Mutations in a nanobody directed at a cyanobacterial DUF2007 protein

The target was a DUF2007 domain-containing protein from Cyanophyceae: MTDADDVKRKIDVHEGLKNYVIRELQDNGIECEETDWYDRNGDILIVNIEDVPQARKIVQKLKQKFSK

The starting nanobody, numbered sequentially along its chain, was: QVQLVESGGGSVQAGGSLRLSCAASGKTSSINVVGWFRQAPGKEREGVAALEWSDGRPYYADSVKGRFTVSLDNAKNTVYLQMNSLKPEDTALYYCAASTTTGYIFYRASAYDYWGQGTQVTVSA

Structure prediction before any mutation:
């Protein structure tokens, strides 16, 4: 229906966790694209729309793991 | 169906500031994202900043972190790029662009349907 642009979404990752998140996404078979961009919520990664819920869980898990 | 006109370019010394304007006209209700791009001679066009038309939510390239601010004046259908702490490497032809699709790739020029003619920014050491 639409091209590949419509089936991908951005997710935000805290600056210090970007590499950890990318590694964990790869370990779970989730394709992601790294960007050189950011917004007020952190650094921006691109994932497939169907992977957004799992990717956000991974981000939350790592965020909890590295916080007090 | 959307027209974009940039203004505000010029020459400044390093450390200076400039404010670019991008006036949108035509079917502006169809705009989803507006982005600022730049192209220096011999280089590919690169994204600098973007914002969502609906609420002005901004996005920035790491290369301009902390120095540039993008904003939207809804009443005037105008997007601004405030450029502070300018460096010689910021020298380029600056374009505003609009996307009318629901794209996630706001950081890539290929996501944008409408382009202005560009305004030159020159930063001298």
């Amino acid at each position: 229906m639409t091209d590949a642009d419509d089936v991908k979404r951005k997710i935000d990752v805290h600056e210090g966790l970007k590499n950890y998140v990318i590694r964990e996404l790869q370990d779970n078979g989730i394709e992601c694209e790294e960007t050189d961009w950011y917004d007020r919520n952190g650094d921006i990664l691109i994932v497939n729309i169907e992977d957004v819920p799992q990717a956000r869980k991974i981000v939350q898990k790592l965020k909890q793991k590295f916080s007090k | 169906q959307v027209q974009l006109v940039e203004s505000g370019g010029g020459s400044v010394q390093a450390g200076g500031s400039l404010r670019l304007s991008c006036a949108a006209s035509g079917k502006t209700s169809s705009i989803n994202v507006v982005g600022w791009f730049r192209q220096a001679p011999g280089k590919e066009r690169e994204g600098v900043a973007a914002l969502e038309w609906s609420d002005g939510r901004p996005y920035y390239a790491d290369s301009v972190k902390g120095r540039f601010t993008v904003s939207l004046d809804n009443a005037k259908n105008t997007v601004y790029l405030q450029m502070n702490s300018l460096k010689p490497e910021d020298t380029a032809l600056y374009y505003c662009a609009a996307s009318t699709t629901t794209g996630y790739i706001f950081y890539r020029a290929s996501a944008y349907d409408y382009w202005g003619q560009g305004t030159q920014v020159t930063v001298s050491a």

All structures and binding effects described here were computed, and only experiments could confirm them.

The first mutant, Y104→F/F106→Y, exchanged two aromatic residues in the nanobody's CDR3. Y104 had rested against target K8 and R9, and F106 against W37 and I44. The prediction placed it about level with the starting design, which remained the reference. F104 lay against target R9, K10 and I46, while Y106 only grazed W37, so gains at one position may have offset losses at the other.

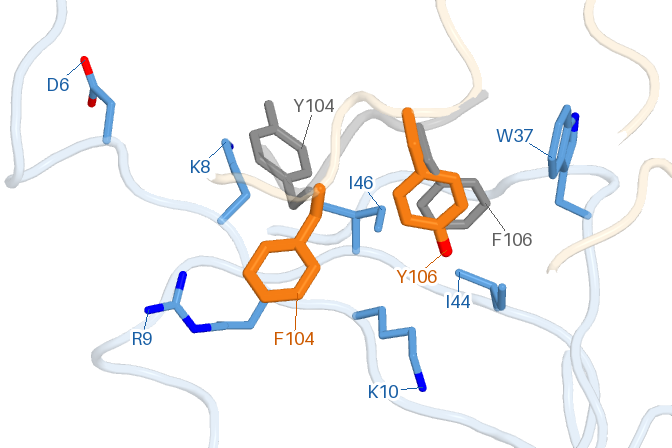
Y104→F/F106→Y near target K8, R9, K10, W37, I44 and I46, with old side chains in gray, new ones in orange and target residues in blue. These views use one predicted model apiece and draw its polar contacts as dashes; a bond that most other predictions lack is treated as absent in the text.

Y104→I, made alone, replaced the ring beside target K8 and R9 with a shorter, branched side chain. This mutant was predicted to bind worse. It could not be placed reliably on the target, which left the cause uncertain, although in this loop sequence the ring may have helped to hold CDR3 in position.

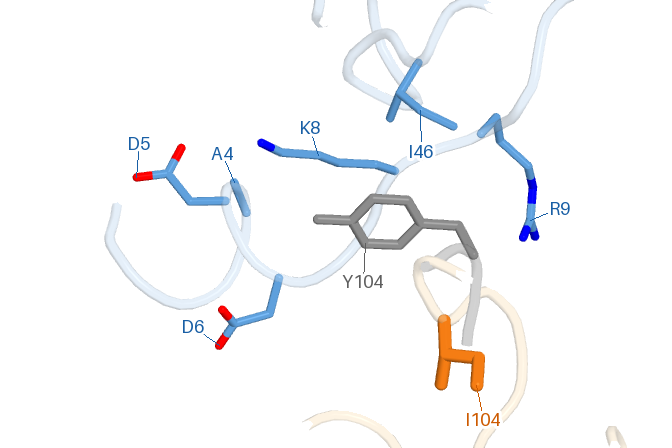
Y104→I with target D5, K8, R9 and I46.

Y59→F/Y107→F removed two hydroxyl groups. Y59, in CDR2, had contacted target K10, W37, D39 and I44, while Y107, in CDR3, had hydrogen bonded to E33 and lain against T35, W37 and I46. The mutant underperformed in silico and yielded no dependable binding geometry. Phenylalanine cannot make the side-chain bond to E33, a plausible cost, but the two mutations could not be judged separately.

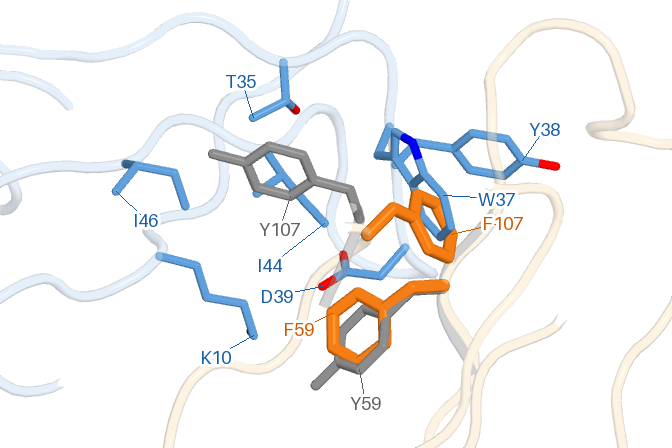
Y59→F/Y107→F laid onto the reference pose, with target K10, T35, W37, D39, I44 and I46.

In R57→N/Y107→L, the tyrosine bonded to target E33 became aliphatic, and CDR2 lost an arginine that had touched target R40 and sat close to the positive charges of both R40 and K10. The pair came out behind in the prediction, with no well-defined complex. Any relief of charge repulsion was perhaps outweighed by the loss of the tyrosine's ring and hydroxyl.

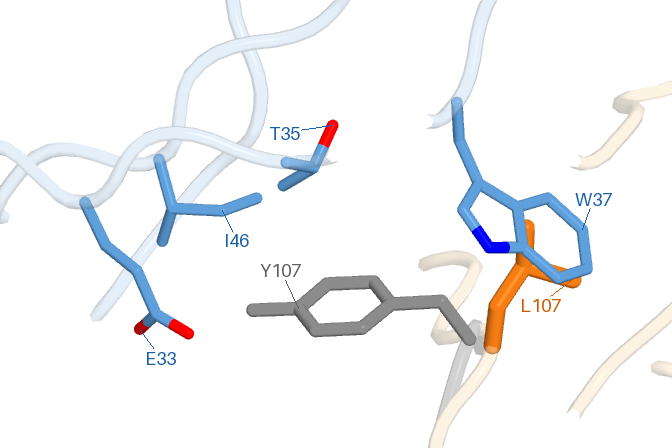
Y107→L laid onto the reference pose, with target E33, T35, W37 and I46.

T102→R/Y107→L combined the same leucine with an arginine in CDR3, where T102 had only brushed target D5 and D6. It was inferior by the score, and its position on the target was unresolved. An arginine might have been expected to suit those aspartates, but the shared loss of Y107 offered a simple explanation for both this result and the previous one.

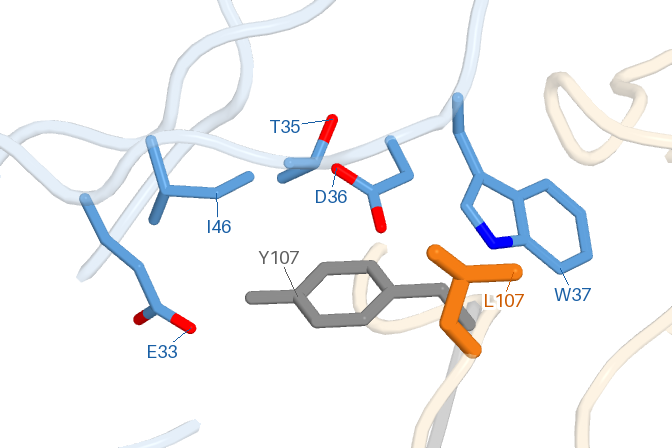
Y107→L laid onto the reference pose, with target E33, T35, D36, W37 and I46.

Y104→I/I105→V shortened two adjacent CDR3 residues, which had touched target K8 and R9, and target D5, respectively. Weaker binding was predicted, again without a trustworthy placement. Since Y104→I had already lost ground alone, the result said little about valine except that it did not rescue that mutation.

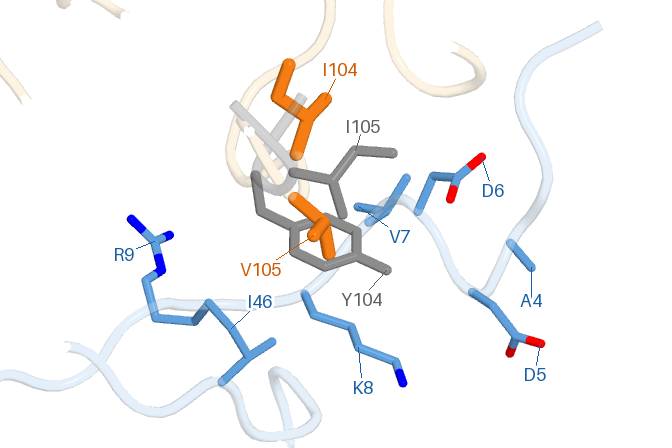
Y104→I/I105→V with target A4, D5, K8, R9 and I46.

Y59→D put a small acid in place of the CDR2 ring that spanned target K10, W37, D39 and I44. The mutant came out behind the reference in the prediction, and no reliable contacts could be assigned. Aspartate probably covered too little of W37 and I44, and would have brought a negative charge near D39, even though K10 was also close.

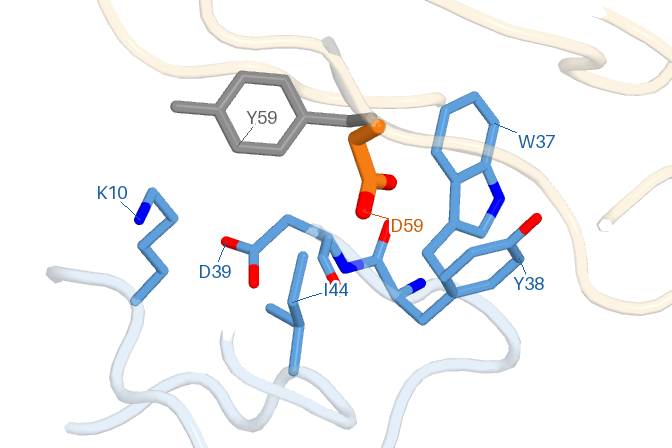
Y59→D laid onto the reference pose, with target K10, W37, D39 and I44.

G103→K added a long, positively charged side chain at a CDR3 position that had made no consistent contact with the target. It was predicted to bind more tightly and became the reference. The lysine made no lasting contact either, although nearby I105 now reached target K8. The contacts did not clearly explain the gain; replacing a flexible glycine may have restricted the loop to a more suitable shape.

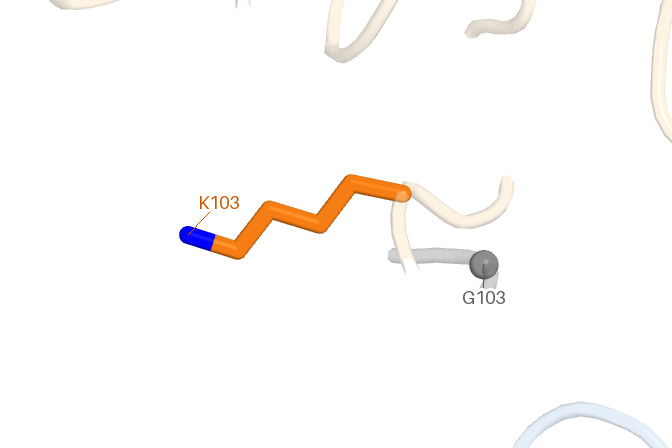
G103→K, with no target residue close enough to be drawn.

P58→R/Y104→I was then made in the K103 background, where P58 in CDR2 had just skimmed target D39 and Y104 had leaned on R9. This mutant outperformed the reference by a wide margin in silico, and both mutations were carried forward. R58 made only glancing contact with target Y38 and D39, but CDR3 engaged the target differently. I104 lay against D5 and K8, and D5 formed hydrogen bonds with nanobody T102 and the backbones of K103 and I104. F106 gained contact with target K10, while I105 left D5 and K8. Gathering the loop around D5 probably supplied the advantage. Because Y104→I had been unfavorable in the starting design, any benefit from it appeared to depend on K103, R58 or both.

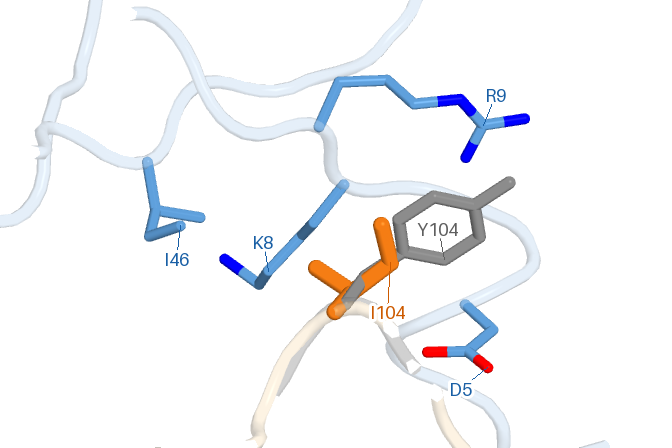
Y104→I with target D5, K8, R9 and I46.

R57→Y/R58→P restored the proline and replaced the CDR2 arginine that sat near the like charge of target K10. R58 had been at the fringe of target Y38 and D39. The mutant was superior by the score and became the new reference. Y57 hydrogen bonded to target D39 and N41 and rested against D39 and R40, whereas P58 remained peripheral and F106 lost its contact with K10. Exchanging a repulsive charge for a neutral, hydrogen-bonding ring was the likely reason, although Y57 was not tested alone. The CDR3 bonds to D5 persisted, so they did not seem to require R58.

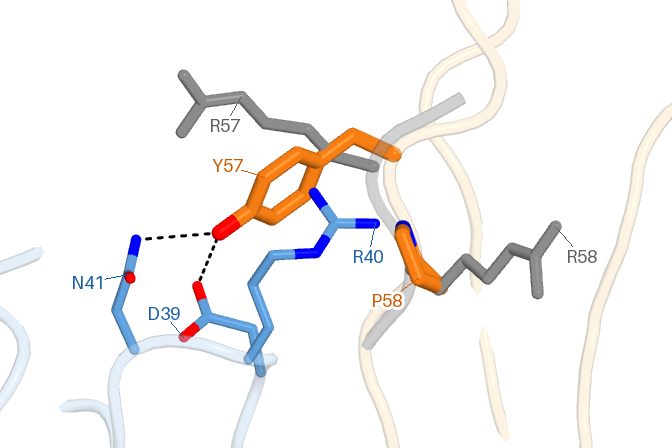
R57→Y/R58→P with target D39, R40 and N41.

E52→D/T102→S trimmed a CDR2 glutamate that had no regular target partner and the threonine bonded to target D5. Predicted binding was essentially unchanged, and the reference was retained. D52 likewise stayed out of steady contact, and S102 kept the bond to D5, presumably because serine offers the same hydroxyl.

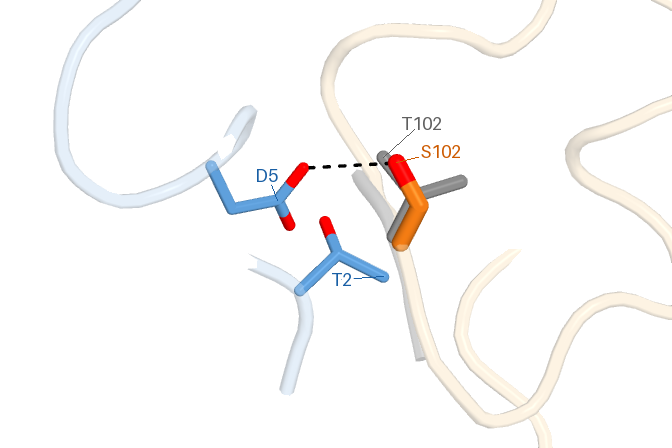
T102→S with target T2 and D5.

Y59→L/Y107→F altered the tyrosine lying across target K10, W37, D39 and I44 together with the one bonded to E33. The mutant was predicted to bind much more weakly. L59 no longer reached target I44, and F107 kept T35, W37 and I46 but lost E33. The hydrogen bonds from T102 and K103 to target D5 also disappeared, suggesting that the disturbance spread along CDR3, although neither mutation could be blamed individually.

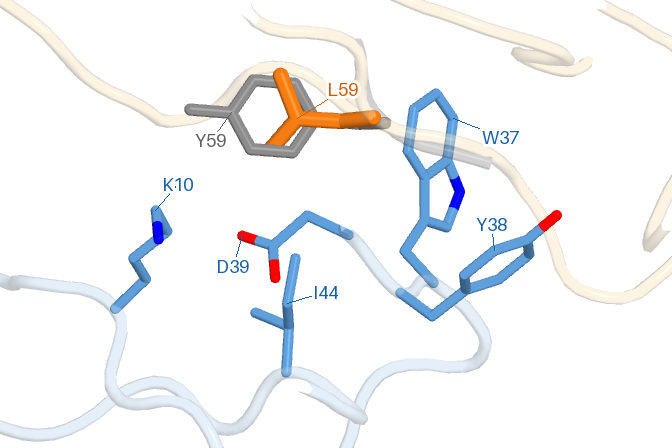
Y59→L with target K10, W37, Y38, D39 and I44.

T102→S was next made alone, removing a methyl group from the residue bonded to target D5. It was about equal to the reference by the score and was not adopted. The hydrogen bond again survived, indicating that the methyl contributed little.

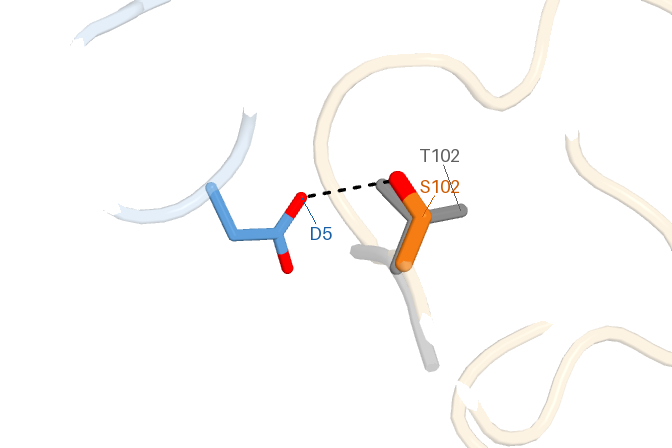
T102→S with target D5.

Y107→L, as a single mutation, removed the bond to target E33 and the ring lying against E33, T35, W37 and I46. The mutant fell far behind in the prediction and had no credible docked arrangement. This tied a large penalty to position 107 itself, probably because leucine supplies neither a broad flat surface nor a hydroxyl.

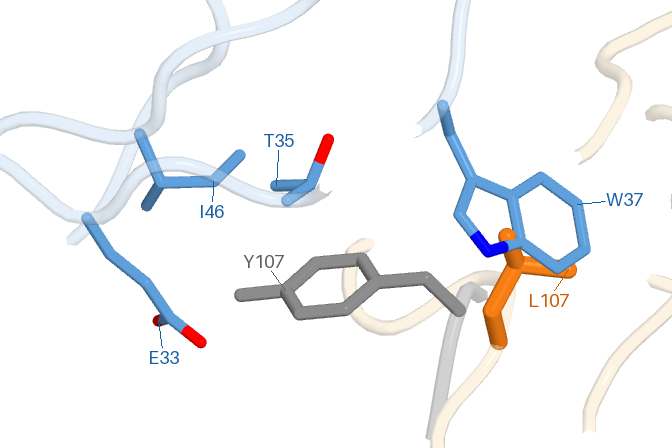
Y107→L laid onto the reference pose, with target E33, T35, W37 and I46.

T102→N/Y107→L changed the CDR3 side chains that hydrogen bonded to target D5 and E33, respectively. It was predicted to bind far worse. N102 found no stable partner, and L107 retained only target T35 and W37. Nanobody K103 lost its backbone bond to D5 and A50 its contact with W37, although I104 gained contact with R9. The leucine alone could have accounted for the decline, so the effect of asparagine remained unclear.

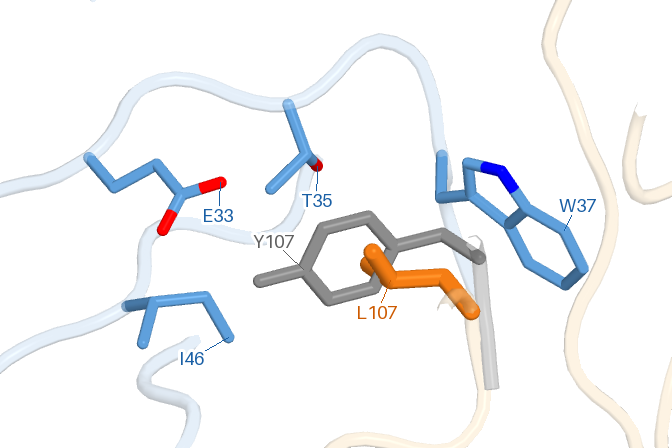
Y107→L with target E33, T35, W37 and I46.

P58→A/Y107→F replaced a proline at the edge of target D39 and R40 and removed the hydroxyl that bonded to E33. The mutant underperformed heavily in silico, and its binding mode could not be established. As position 58 had accommodated both proline and arginine, the missing hydroxyl was the likelier cause, but an effect of alanine on CDR2 was not excluded.

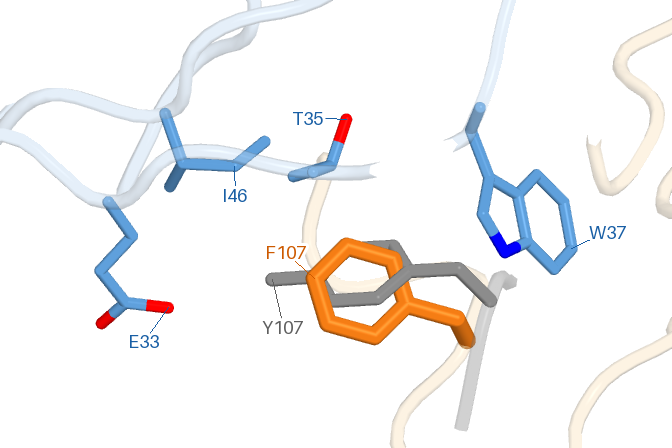
Y107→F with target E33, T35, W37 and I46.

The best design overall was therefore R57→Y/G103→K/Y104→I, which had a confidently modelled interface and was predicted to bind far better than the starting nanobody: QVQLVESGGGSVQAGGSLRLSCAASGKTSSINVVGWFRQAPGKEREGVAALEWSDGYPYYADSVKGRFTVSLDNAKNTVYLQMNSLKPEDTALYYCAASTTTKIIFYRASAYDYWGQGTQVTVSA

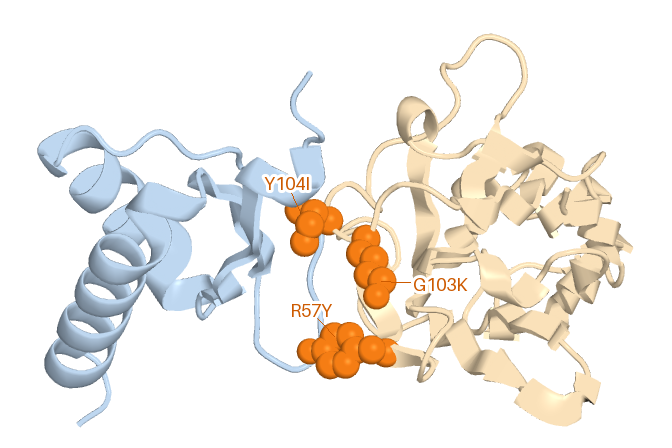
The final complex, with the target in pale blue, the nanobody in pale orange and the side chains that differ from the start as orange spheres.

Overall, the predictions favored a binder that surrounded target W37 and covered neighboring I44 and I46 with aromatic residues, here Y59, F106 and Y107. Tyrosine was preferred at 107, where it could also hydrogen bond to target E33 alongside a salt bridge from R108. At 59, a large ring appeared to suit the surface from K10 to I44. The nanobody framework contributed backbone hydrogen bonds from Y60 and G66 to target Y38 and from D62 to D36, as well as a salt bridge from K65 to E15, although these positions were never varied.

At the margins, the predictions favored a neutral, hydrogen-bonding ring at 57, facing target D39, R40 and N41, and a CDR3 that presented backbone groups and a small hydroxyl residue, threonine or serine at 102, to target D5. Lysine was preferred to glycine at 103, and isoleucine at 104 was favorable only in designs that carried it. The choices to avoid, on this computed evidence, were replacing Y107, placing a small acid at 59 and, less certainly, keeping a positive charge at 57 beside target K10 and R40.